Scientist: This site on the Glycomyces 5-formyltetrahydrofolate cyclo-ligase is crowded with arginines, with hydrophobic side chains among them. How does a nanobody meet all that positive charge and still pack closely?

The target is: MHESKRAARRALLEARTAMPGAARAAADVATWKSLRDFLIEAVDEGATVAAYRPFGAEPGSALEPELPERLAVVYRVIVPVLLPDNDLAWERVSGETAQEEPGRPEPEQAGGPPRIEDAAAVIVPGLAVSHDGMRLGRGGGSYDRALARVGPGVPVVALLRDGEFGVEVPAEPHDRPVTGVITPSKGFVSLR

The starting nanobody is: QVQLQESGGGLVQAGGSLRLSCAASGRTEDVLIMGWFRKAPGKEREFVAAINWSSGPTYYADSVKGRFAFSRDNAKNTVYLQMNSLKPEDTAVYYCVADYEDPGYDFKEEDFDYWGQGTQVTVSS

Structure prediction before any mutation:
């Protein structure tokens, strides 16, 4: 089981790194357009959206500005902070919504630090998603723990490259399936 | 595949300091975690420190916490282990390690597929 997952992850990561830069950029533009269109229908302007900051060759890695900043034009965006025990805390993207008055202290955020429970939509990374919505991550279990806190009606959407949807993924007890995927060629695919 | 090259080992008196370096080359874009293990004479390899490059948490073995500091260079692909207040029991071969996957926070040598050649650190009393 562990060695099988490592082999699958290695192959998927190698394929992503091997994408030519122009192909990666085109894939990210297509993915962005589908994500934008999905969110317009799924949540209100100003709603809290949990997203991620692309690492390495992850979907969104070729976007400029970066994926969280793009979303923050319309939404209140939170991104993960990895904790020492592999759980996730969350932080708000940028202070651009703050007033442009130097020297005036910003008010403290009401309700304490951002929480994934506050999200109206959750955009997650992953290496593959099975037909029944099971997500293969990089290991560590961080998103599986975080997604357990997300309400049952909240959309959870994985951003993938072409070929990464429909891959068999071993499920752990209590893993929450994603509710949809976005690939460059197919756009948003609902898994409900 | 990523390749790792350590440097900076040597002989030092107890209470002294050394700085180890590890330069990564080859396929580095997706390296998620880098760290250090050490092998002391008569002992198994043991975890020393690691850094997760995605979000930046740094982990230390209890035996080195407060004495060793892990950092990375702005030039990317190089990590450092600043070793202060060295003790004779820190004598070991130090190995730079890396992986493309997240091993969690209970670091075992089998979680890392990529290893440097090692650099000897000797702390004399």
């Amino acid at each position: 089981m562990h060695e099988s997952k490592r082999a699958a992850r290695r192959a998927l990561l190698e394929a992503r790194t091997a994408m030519p830069g122009a192909a990666r950029a085109a894939a990210d533009v297509a993915t962005w357009k589908s994500l934008r269109d999905f969110l317009i229908e799924a949540v209100d302007e100003g709603a809290t959206v949990a997203a991620y900051r692309p690492f390495g060759a992850e979907p969104g890695s070729a976007l400029e500005p970066e994926l969280p900043e793009r979303l923050a034009v319309v939404y209140r965006v939170i991104v993960p902070v990895l904790l020492p025990d592999n759980d996730l805390a969350w932080e708000r993207v940028s202070g651009e919504t703050a007033q442009e008055e130097p020297g005036r202290p910003e008010p403290e955020q009401a309700g304490g630090p951002p929480r994934i429970e506050d999200a109206a939509a959750v955009i997650v990374p992953g290496l593959a998603v099975s037909h029944d919505g099971m997500r293969l991550g990089r290991g560590g279990g961080s998103y599986d723990r975080a997604l357990a806190r997300v309400g049952p009606g909240v959309p959870v959407v994985a951003l993938l490259r072409d070929g990464e949807f429909g891959v068999e993924v071993p499920a752990e007890p209590h893993d929450r399936p994603v509710t949809g995927v976005i690939t460059p060629s197919k756009g948003f695919v609902s898994l409900r | 595949q990523v390749q790792l090259q350590e440097s900076g080992g040597g002989l030092v008196q107890a209470g002294g300091s050394l700085r180890l370096s590890c330069a990564a080359s080859g396929r580095t874009e997706d390296v998620l975690i880098m760290g250090w293990f050490r092998k002391a004479p008569g002992k198994e390899r043991e975890f020393v420190a690691a850094i997760n490059w995605s979000s930046g948490p740094t982990y230390y073995a209890d035996s080195v916490k407060g004495r060793f500091a892990f950092s990375r260079d702005n030039a990317k692909n190089t990590v450092y282990l600043q070793m202060n207040s060295l003790k004779p029991e820190d004598t070991a071969v130090y190995y730079c390690v890396a992986d493309y996957e997240d091993p969690g926070y209970d670091f075992k040598e089998e979680d890392f597929d990529y290893w440097g050649q090692g650099t000897q650190v000797t702390v004399s009393s």

Colleague: The structures and every change in binding are computed, with no measurement to confirm them. Numbering is sequential along each chain, with no antibody scheme. At the start, the binder's CDR3 faces target Arg6, Arg9 and Arg10, while CDR1 and CDR2 meet around target Phe55.

Scientist: Do leucine in place of Asp30, glutamate in place of Leu32 and tyrosine in place of Glu101 push the binder's affinity up or down?

Colleague: Far down, by prediction. Asp30 hydrogen-bonds to target Thr17 and the Ala57 backbone and pairs with Arg138. Leu32 rests on target Phe55, and Glu101 pairs with target Arg6 and Arg9. The variant has no reliable docked structure, so I can only infer that this swap of polar and hydrophobic groups suits the surface poorly.

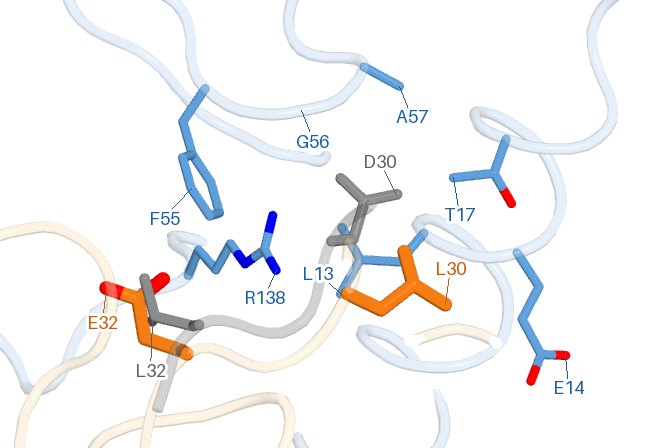
Leucine in place of Asp30 and glutamate in place of Leu32 near target Thr17, Phe55 and Arg138, with old side chains gray, new ones orange and target residues blue. Here and below, any dashes link polar atoms that lie close in one sampled model; a bond that most other predictions lack is treated as absent in the text.

Scientist: Do isoleucine in place of Val31 and serines in place of Asp102 and Asp111 cost us any binding?

Colleague: Yes, predicted binding drops. Ser102 keeps a backbone hydrogen bond to target Arg138, but loses Asp102's bonds to target Asn86 and Gly140 and its packing on Gly139 and Gly140. The other two positions only graze the target either way. A looser hold on that loop may contribute.

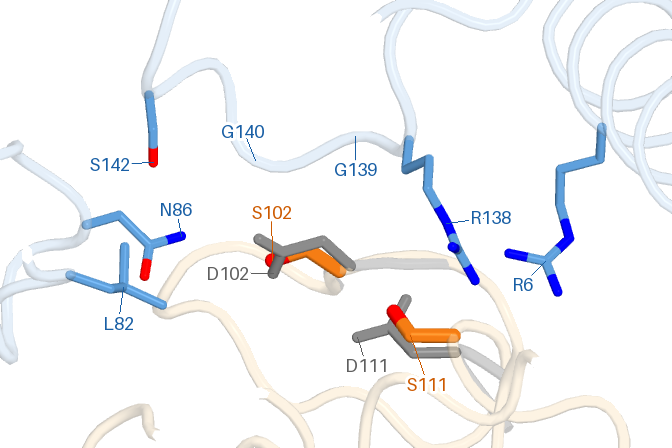
Serines in place of Asp102 and Asp111, with target Arg6, Asn86 and Arg138 to Gly140.

Scientist: Does binding survive asparagine in place of Glu101 and threonine in place of Tyr105?

Colleague: Yes, it is predicted to stay about level. Asn101 trades the salt bridges to target Arg6 and Arg9 for a hydrogen bond to Arg9. Thr105 keeps contact with target Asp85 but not Asn86. The charge at 101 seems dispensable, perhaps because binder Asp99 and Asp113 still pair with target Arg6.

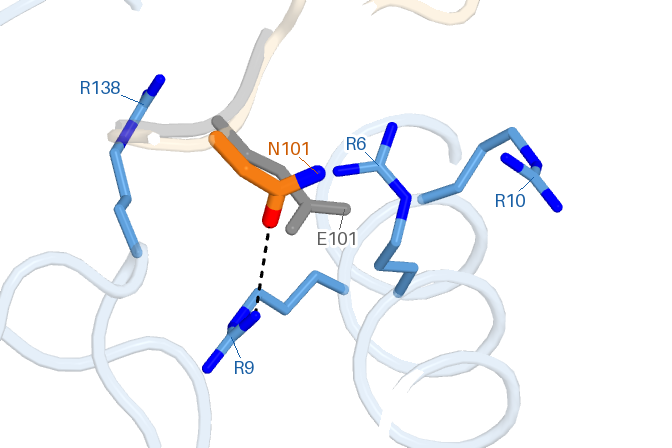
Asparagine in place of Glu101, beside target Arg6, Arg9 and Arg10.

Scientist: Is it true that valine in place of Pro57 and threonine in place of Tyr105 would leave binding unaffected?

Colleague: No, computed binding rises, and this becomes the best design so far. Pro57 sits against target Leu82, whereas valine only brushes Leu82 and Pro84. Thr105 lies against target Asp85 and Asn86, as tyrosine does. These contacts don't explain the gain.

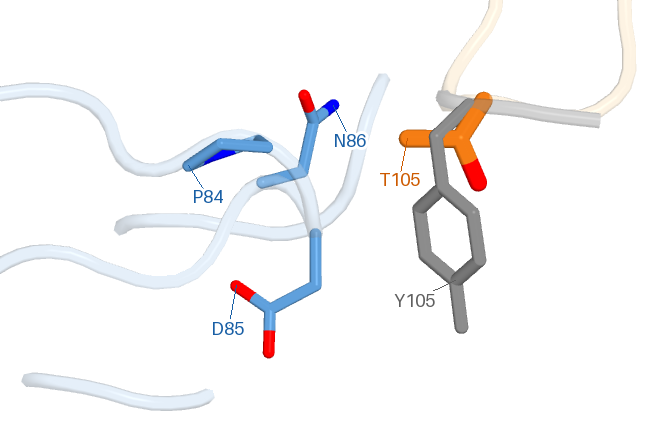
Threonine in place of Tyr105, beside target Pro84, Asp85 and Asn86.

Scientist: Building on that, do lysine in place of Leu32, valine in place of Ser54 and tyrosine in place of Phe112 make a better binder?

Colleague: No, a far worse one by prediction. Lys32 gives up leucine's close fit on target Phe55 and brings a positive charge near target Arg138, a plausible liability. Binder Trp53 also slips off Phe55. Val54 still packs on that ring, and position 112 remains marginal.

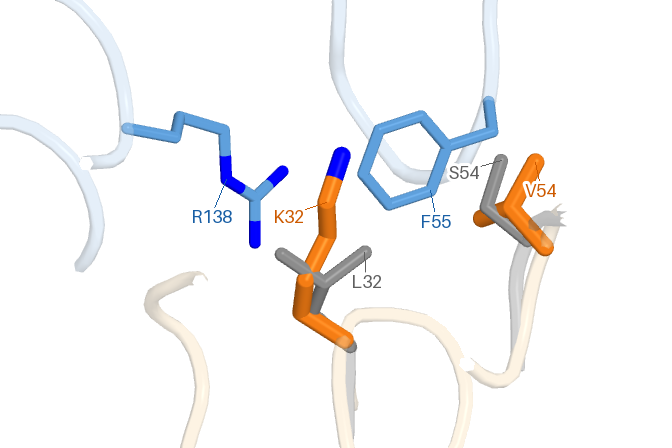
Lysine in place of Leu32 and valine in place of Ser54, with target Phe55 and Arg138.

Scientist: Suppose we put asparagine in place of Ser54, phenylalanine in place of Asp102 and tryptophan in place of Asp111. What happens?

Colleague: Predicted binding falls sharply. Asn54 stays on target Phe55, and Trp111 adds packing on target His2 and Arg6. Phe102 lies against target Asn86 and Gly140 but loses the hydrogen bonds to both. Added bulk apparently cannot make up for those bonds and two acidic groups lost near a positive surface.

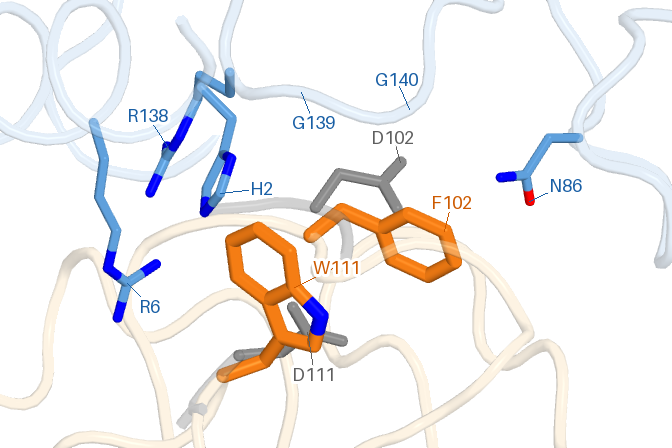
Phenylalanine in place of Asp102 and tryptophan in place of Asp111, with target His2, Arg6, Asn86 and Gly140.

Scientist: Which way do isoleucine in place of Leu32 and proline in place of Asp99 move affinity?

Colleague: Steeply down in the prediction. No dependable complex emerges, so the new contacts are unknown. Proline cannot make Asp99's salt bridge to target Arg6 and may distort the base of CDR3. Isoleucine branches nearer the backbone than leucine and might fit target Phe55 differently. Either could be responsible.

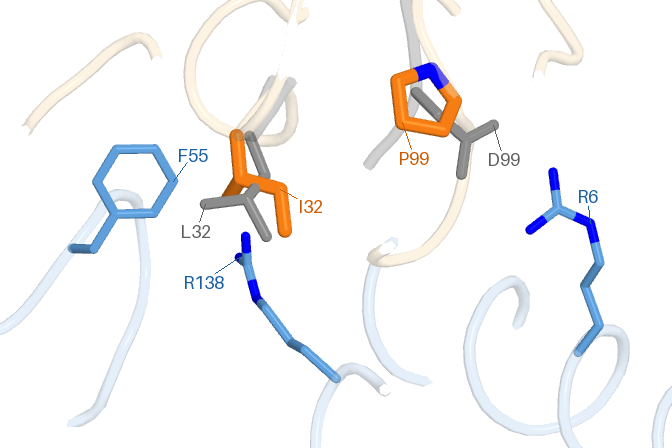
Isoleucine in place of Leu32 and proline in place of Asp99, laid onto the earlier design's pose beside target Arg6, Phe55 and Arg138.

Scientist: Is there a cost to asparagine in place of Asp30, glutamate in place of Tyr100 and glutamine in place of Glu101?

Colleague: No, predicted binding improves, making this the best design so far. Asn30 keeps the hydrogen bonds to target Thr17 and Ala57, and meets Arg138 with a hydrogen bond instead of a salt bridge. Glu100 retains tyrosine's backbone bond to target Arg138. Gln101 loses its salt bridges but still packs on target Arg6 and Arg9, bonding to the Arg6 backbone and to Arg9. Amides both donate and accept hydrogen bonds, which may suit these spots.

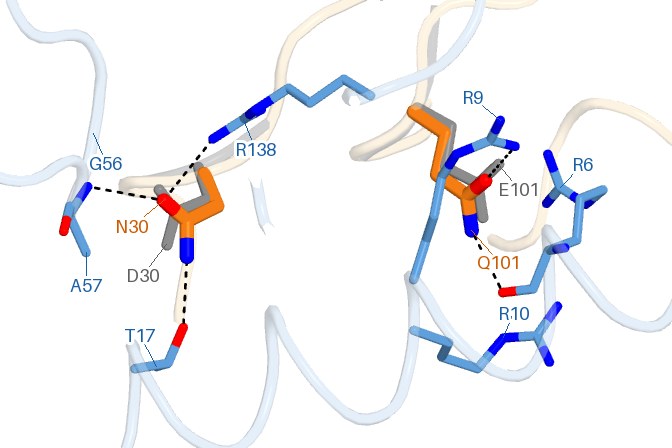
Asparagine in place of Asp30 and glutamine in place of Glu101, with target Arg6, Arg9, Thr17, Ala57 and Arg138.

Scientist: Does that design's binding survive valine in place of Arg27, leucine in place of Trp53 and glutamate in place of Ser54?

Colleague: Yes, and it is predicted to improve, so all three carry forward. Val27 loses a hydrogen bond to target Thr17 but still packs there, while Leu53 has only slight contact with target Phe55. Glu54 stays against Phe55 and gains a salt bridge to target Arg138, despite lying near target Glu58. Binder Asn30 releases that arginine and binder Leu32 settles against it. The new ion pair and the more negative charge may both help.

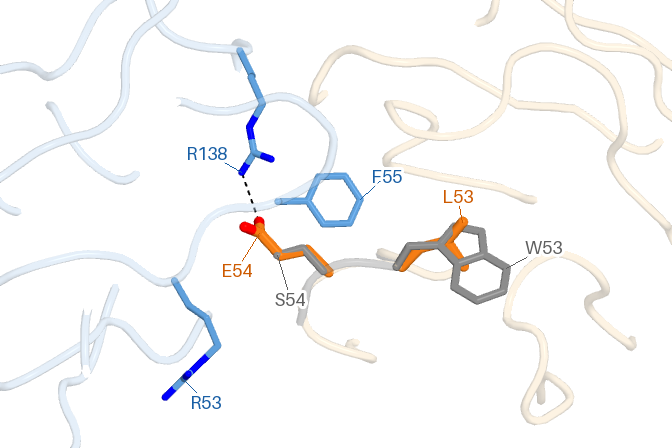
Glutamate in place of Ser54 and leucine in place of Trp53, with target Arg53, Phe55 and Arg138.

Scientist: Would methionine in place of Val31 and serine in place of Asp102 leave binding unaffected?

Colleague: Essentially, yes, by prediction, and the best design so far stands. Position 31 still just skims target Phe55. Ser102 loses packing on target Gly140, but this time keeps both backbone hydrogen bonds, to Arg138 and Gly140. That suggests the backbone pairing matters more than the charge.

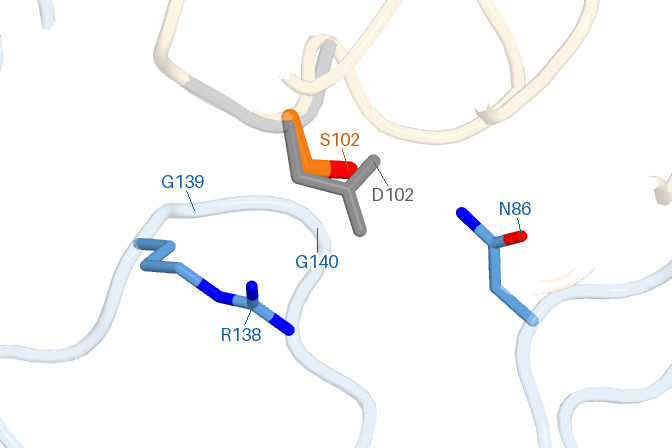
Serine in place of Asp102, beside target Asn86 and Arg138 to Gly140.

Scientist: Do serine in place of Asp99, arginine in place of Gly104 and alanine in place of Asp113 improve the binder?

Colleague: No, it is predicted to be far worse, with no trustworthy pose. The mutations remove Asp99's salt bridge to target Arg6 and Asp113's to Arg6 and Arg10. They also put a large cation where glycine lightly touches target Asn86 and Gly140. Lost attraction and crowding are both plausible.

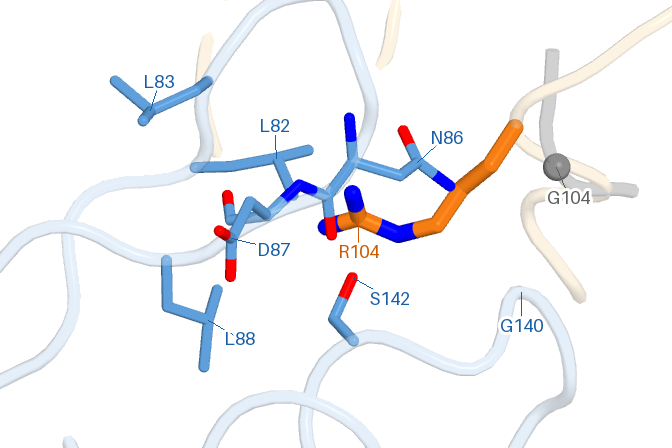
Arginine in place of Gly104, laid onto the earlier design's pose near target Asn86 and Gly140.

Scientist: What happens with arginine in place of Glu29 and serines in place of Asp99 and Asp113?

Colleague: Predicted binding decreases greatly. Glu29's salt bridge to target Arg24 becomes a meeting of like charges. Ser99 makes no lasting contact, and Ser113 offers only a hydrogen bond to target Arg10. Ion pairs vanish from both CDR1 and CDR3, which probably accounts for the drop.

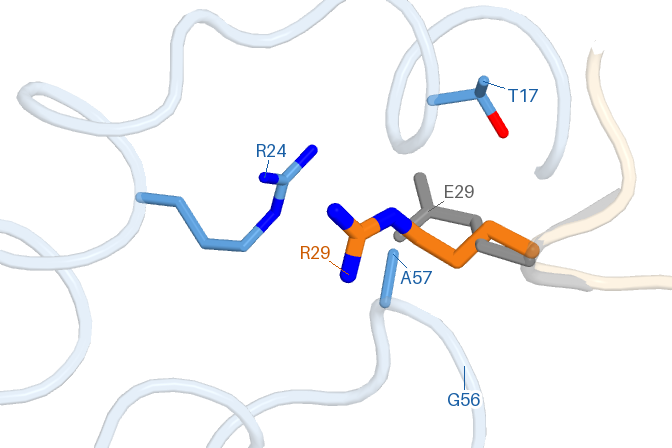
Arginine in place of Glu29, with target Arg24, Gly56 and Ala57.

Scientist: Do serine in place of Met34 and tyrosines in place of Glu54 and Glu100 raise or lower affinity?

Colleague: They lower it in the prediction. Tyr54 packs on target Phe55 and bonds to the target's Arg53 backbone, but the salt bridge to Arg138 is gone. Tyr100 gains packing on target Leu13 and a backbone bond to Arg138. Losing two negative charges may outweigh those gains. Position 34 has no steady target contact, though serine could unsettle the nanobody's own fold.

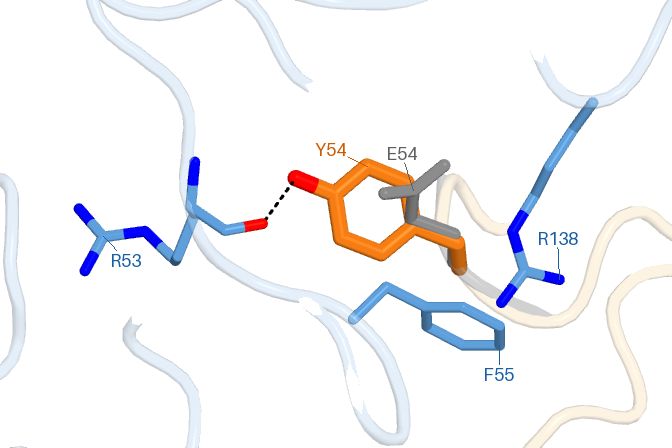
Tyrosine in place of Glu54, with target Arg53, Phe55 and Arg138.

Scientist: Do we lose anything with serine in place of Asn30, proline in place of Ser55 and tyrosine in place of Gly104?

Colleague: Yes, a great deal of predicted binding. Ser30 makes a backbone bond to target Arg138 but loses asparagine's contacts with target Leu13, Thr17 and Ala57. Pro55 stays on target Leu82, and Tyr104 presses against target Gly140. Binder Glu54 also loses its salt bridge, so the disruption seems to spread beyond the mutated positions.

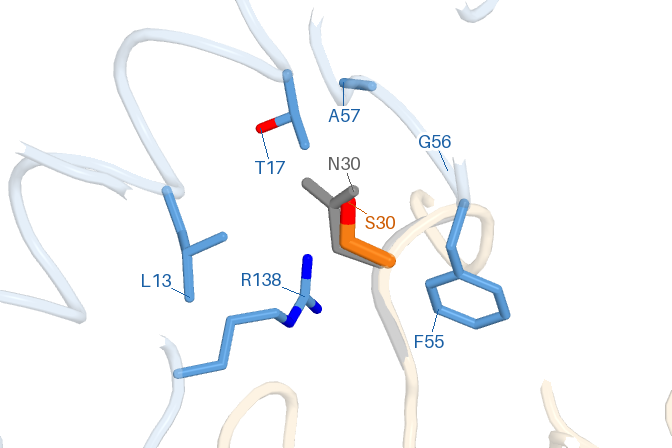
Serine in place of Asn30, with target Leu13, Thr17, Ala57 and Arg138.

Scientist: Does binding hold with leucine in place of Asn30, aspartate in place of Leu32 and glutamate in place of Asp99?

Colleague: No, it is predicted to weaken severely, and no convincing complex forms. Leucine's side chain cannot hydrogen-bond to target Thr17 or Ala57, and aspartate is a poor substitute for leucine against target Phe55. Glu99 keeps its charge, but whether it still pairs with target Arg6 is unknown.

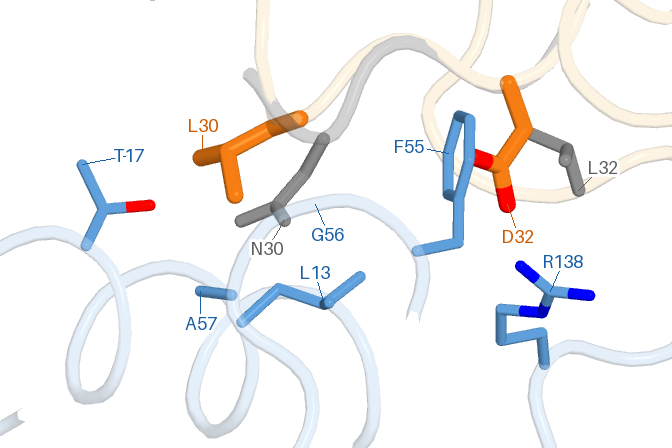
Leucine in place of Asn30 and aspartate in place of Leu32, laid onto the earlier design's pose near target Thr17, Phe55 and Ala57.

Scientist: Which design is best overall?

Colleague: The one carrying Val27, Asn30, Leu53, Glu54, Val57, Glu100, Gln101 and Thr105. It is predicted to bind far better than the start, with a confidently modelled interface.

Its sequence is: QVQLQESGGGLVQAGGSLRLSCAASGVTENVLIMGWFRKAPGKEREFVAAINLESGVTYYADSVKGRFAFSRDNAKNTVYLQMNSLKPEDTAVYYCVADEQDPGTDFKEEDFDYWGQGTQVTVSS

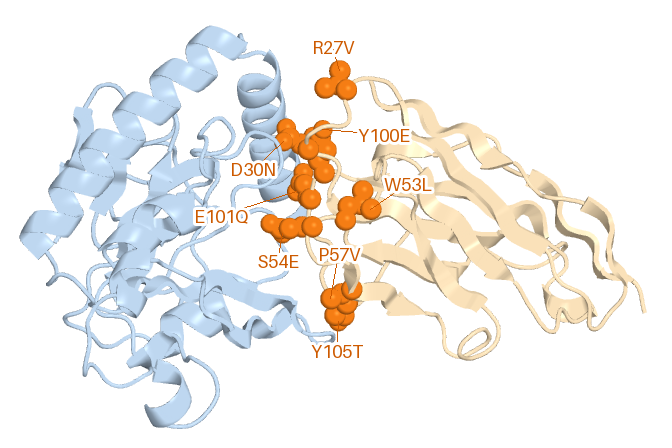
The final complex, with the target pale blue, the binder pale orange and side chains that differ from the start as orange spheres.

Scientist: So what does this target want from a binder?

Colleague: Mutations came in groups, so individual roles are inferred. The predictions favor acidic side chains facing the target's arginines: Glu29 for Arg24, Glu54 for Arg138, Asp99 for Arg6, and Asp113 for Arg6 and Arg10. Neutral amides serve well at binder positions 30 and 101, where hydrogen bonds seem to suffice. The predictions also favor Leu32 against target Phe55, and a small polar residue at 102 whose backbone pairs with target Arg138 and Gly140.

They disfavor variants that add positive charge, replace Leu32, Asp99 or Asp113, lose position 30's hydrogen bonds to target Thr17 and Ala57, or put bulky side chains at 102 or 104.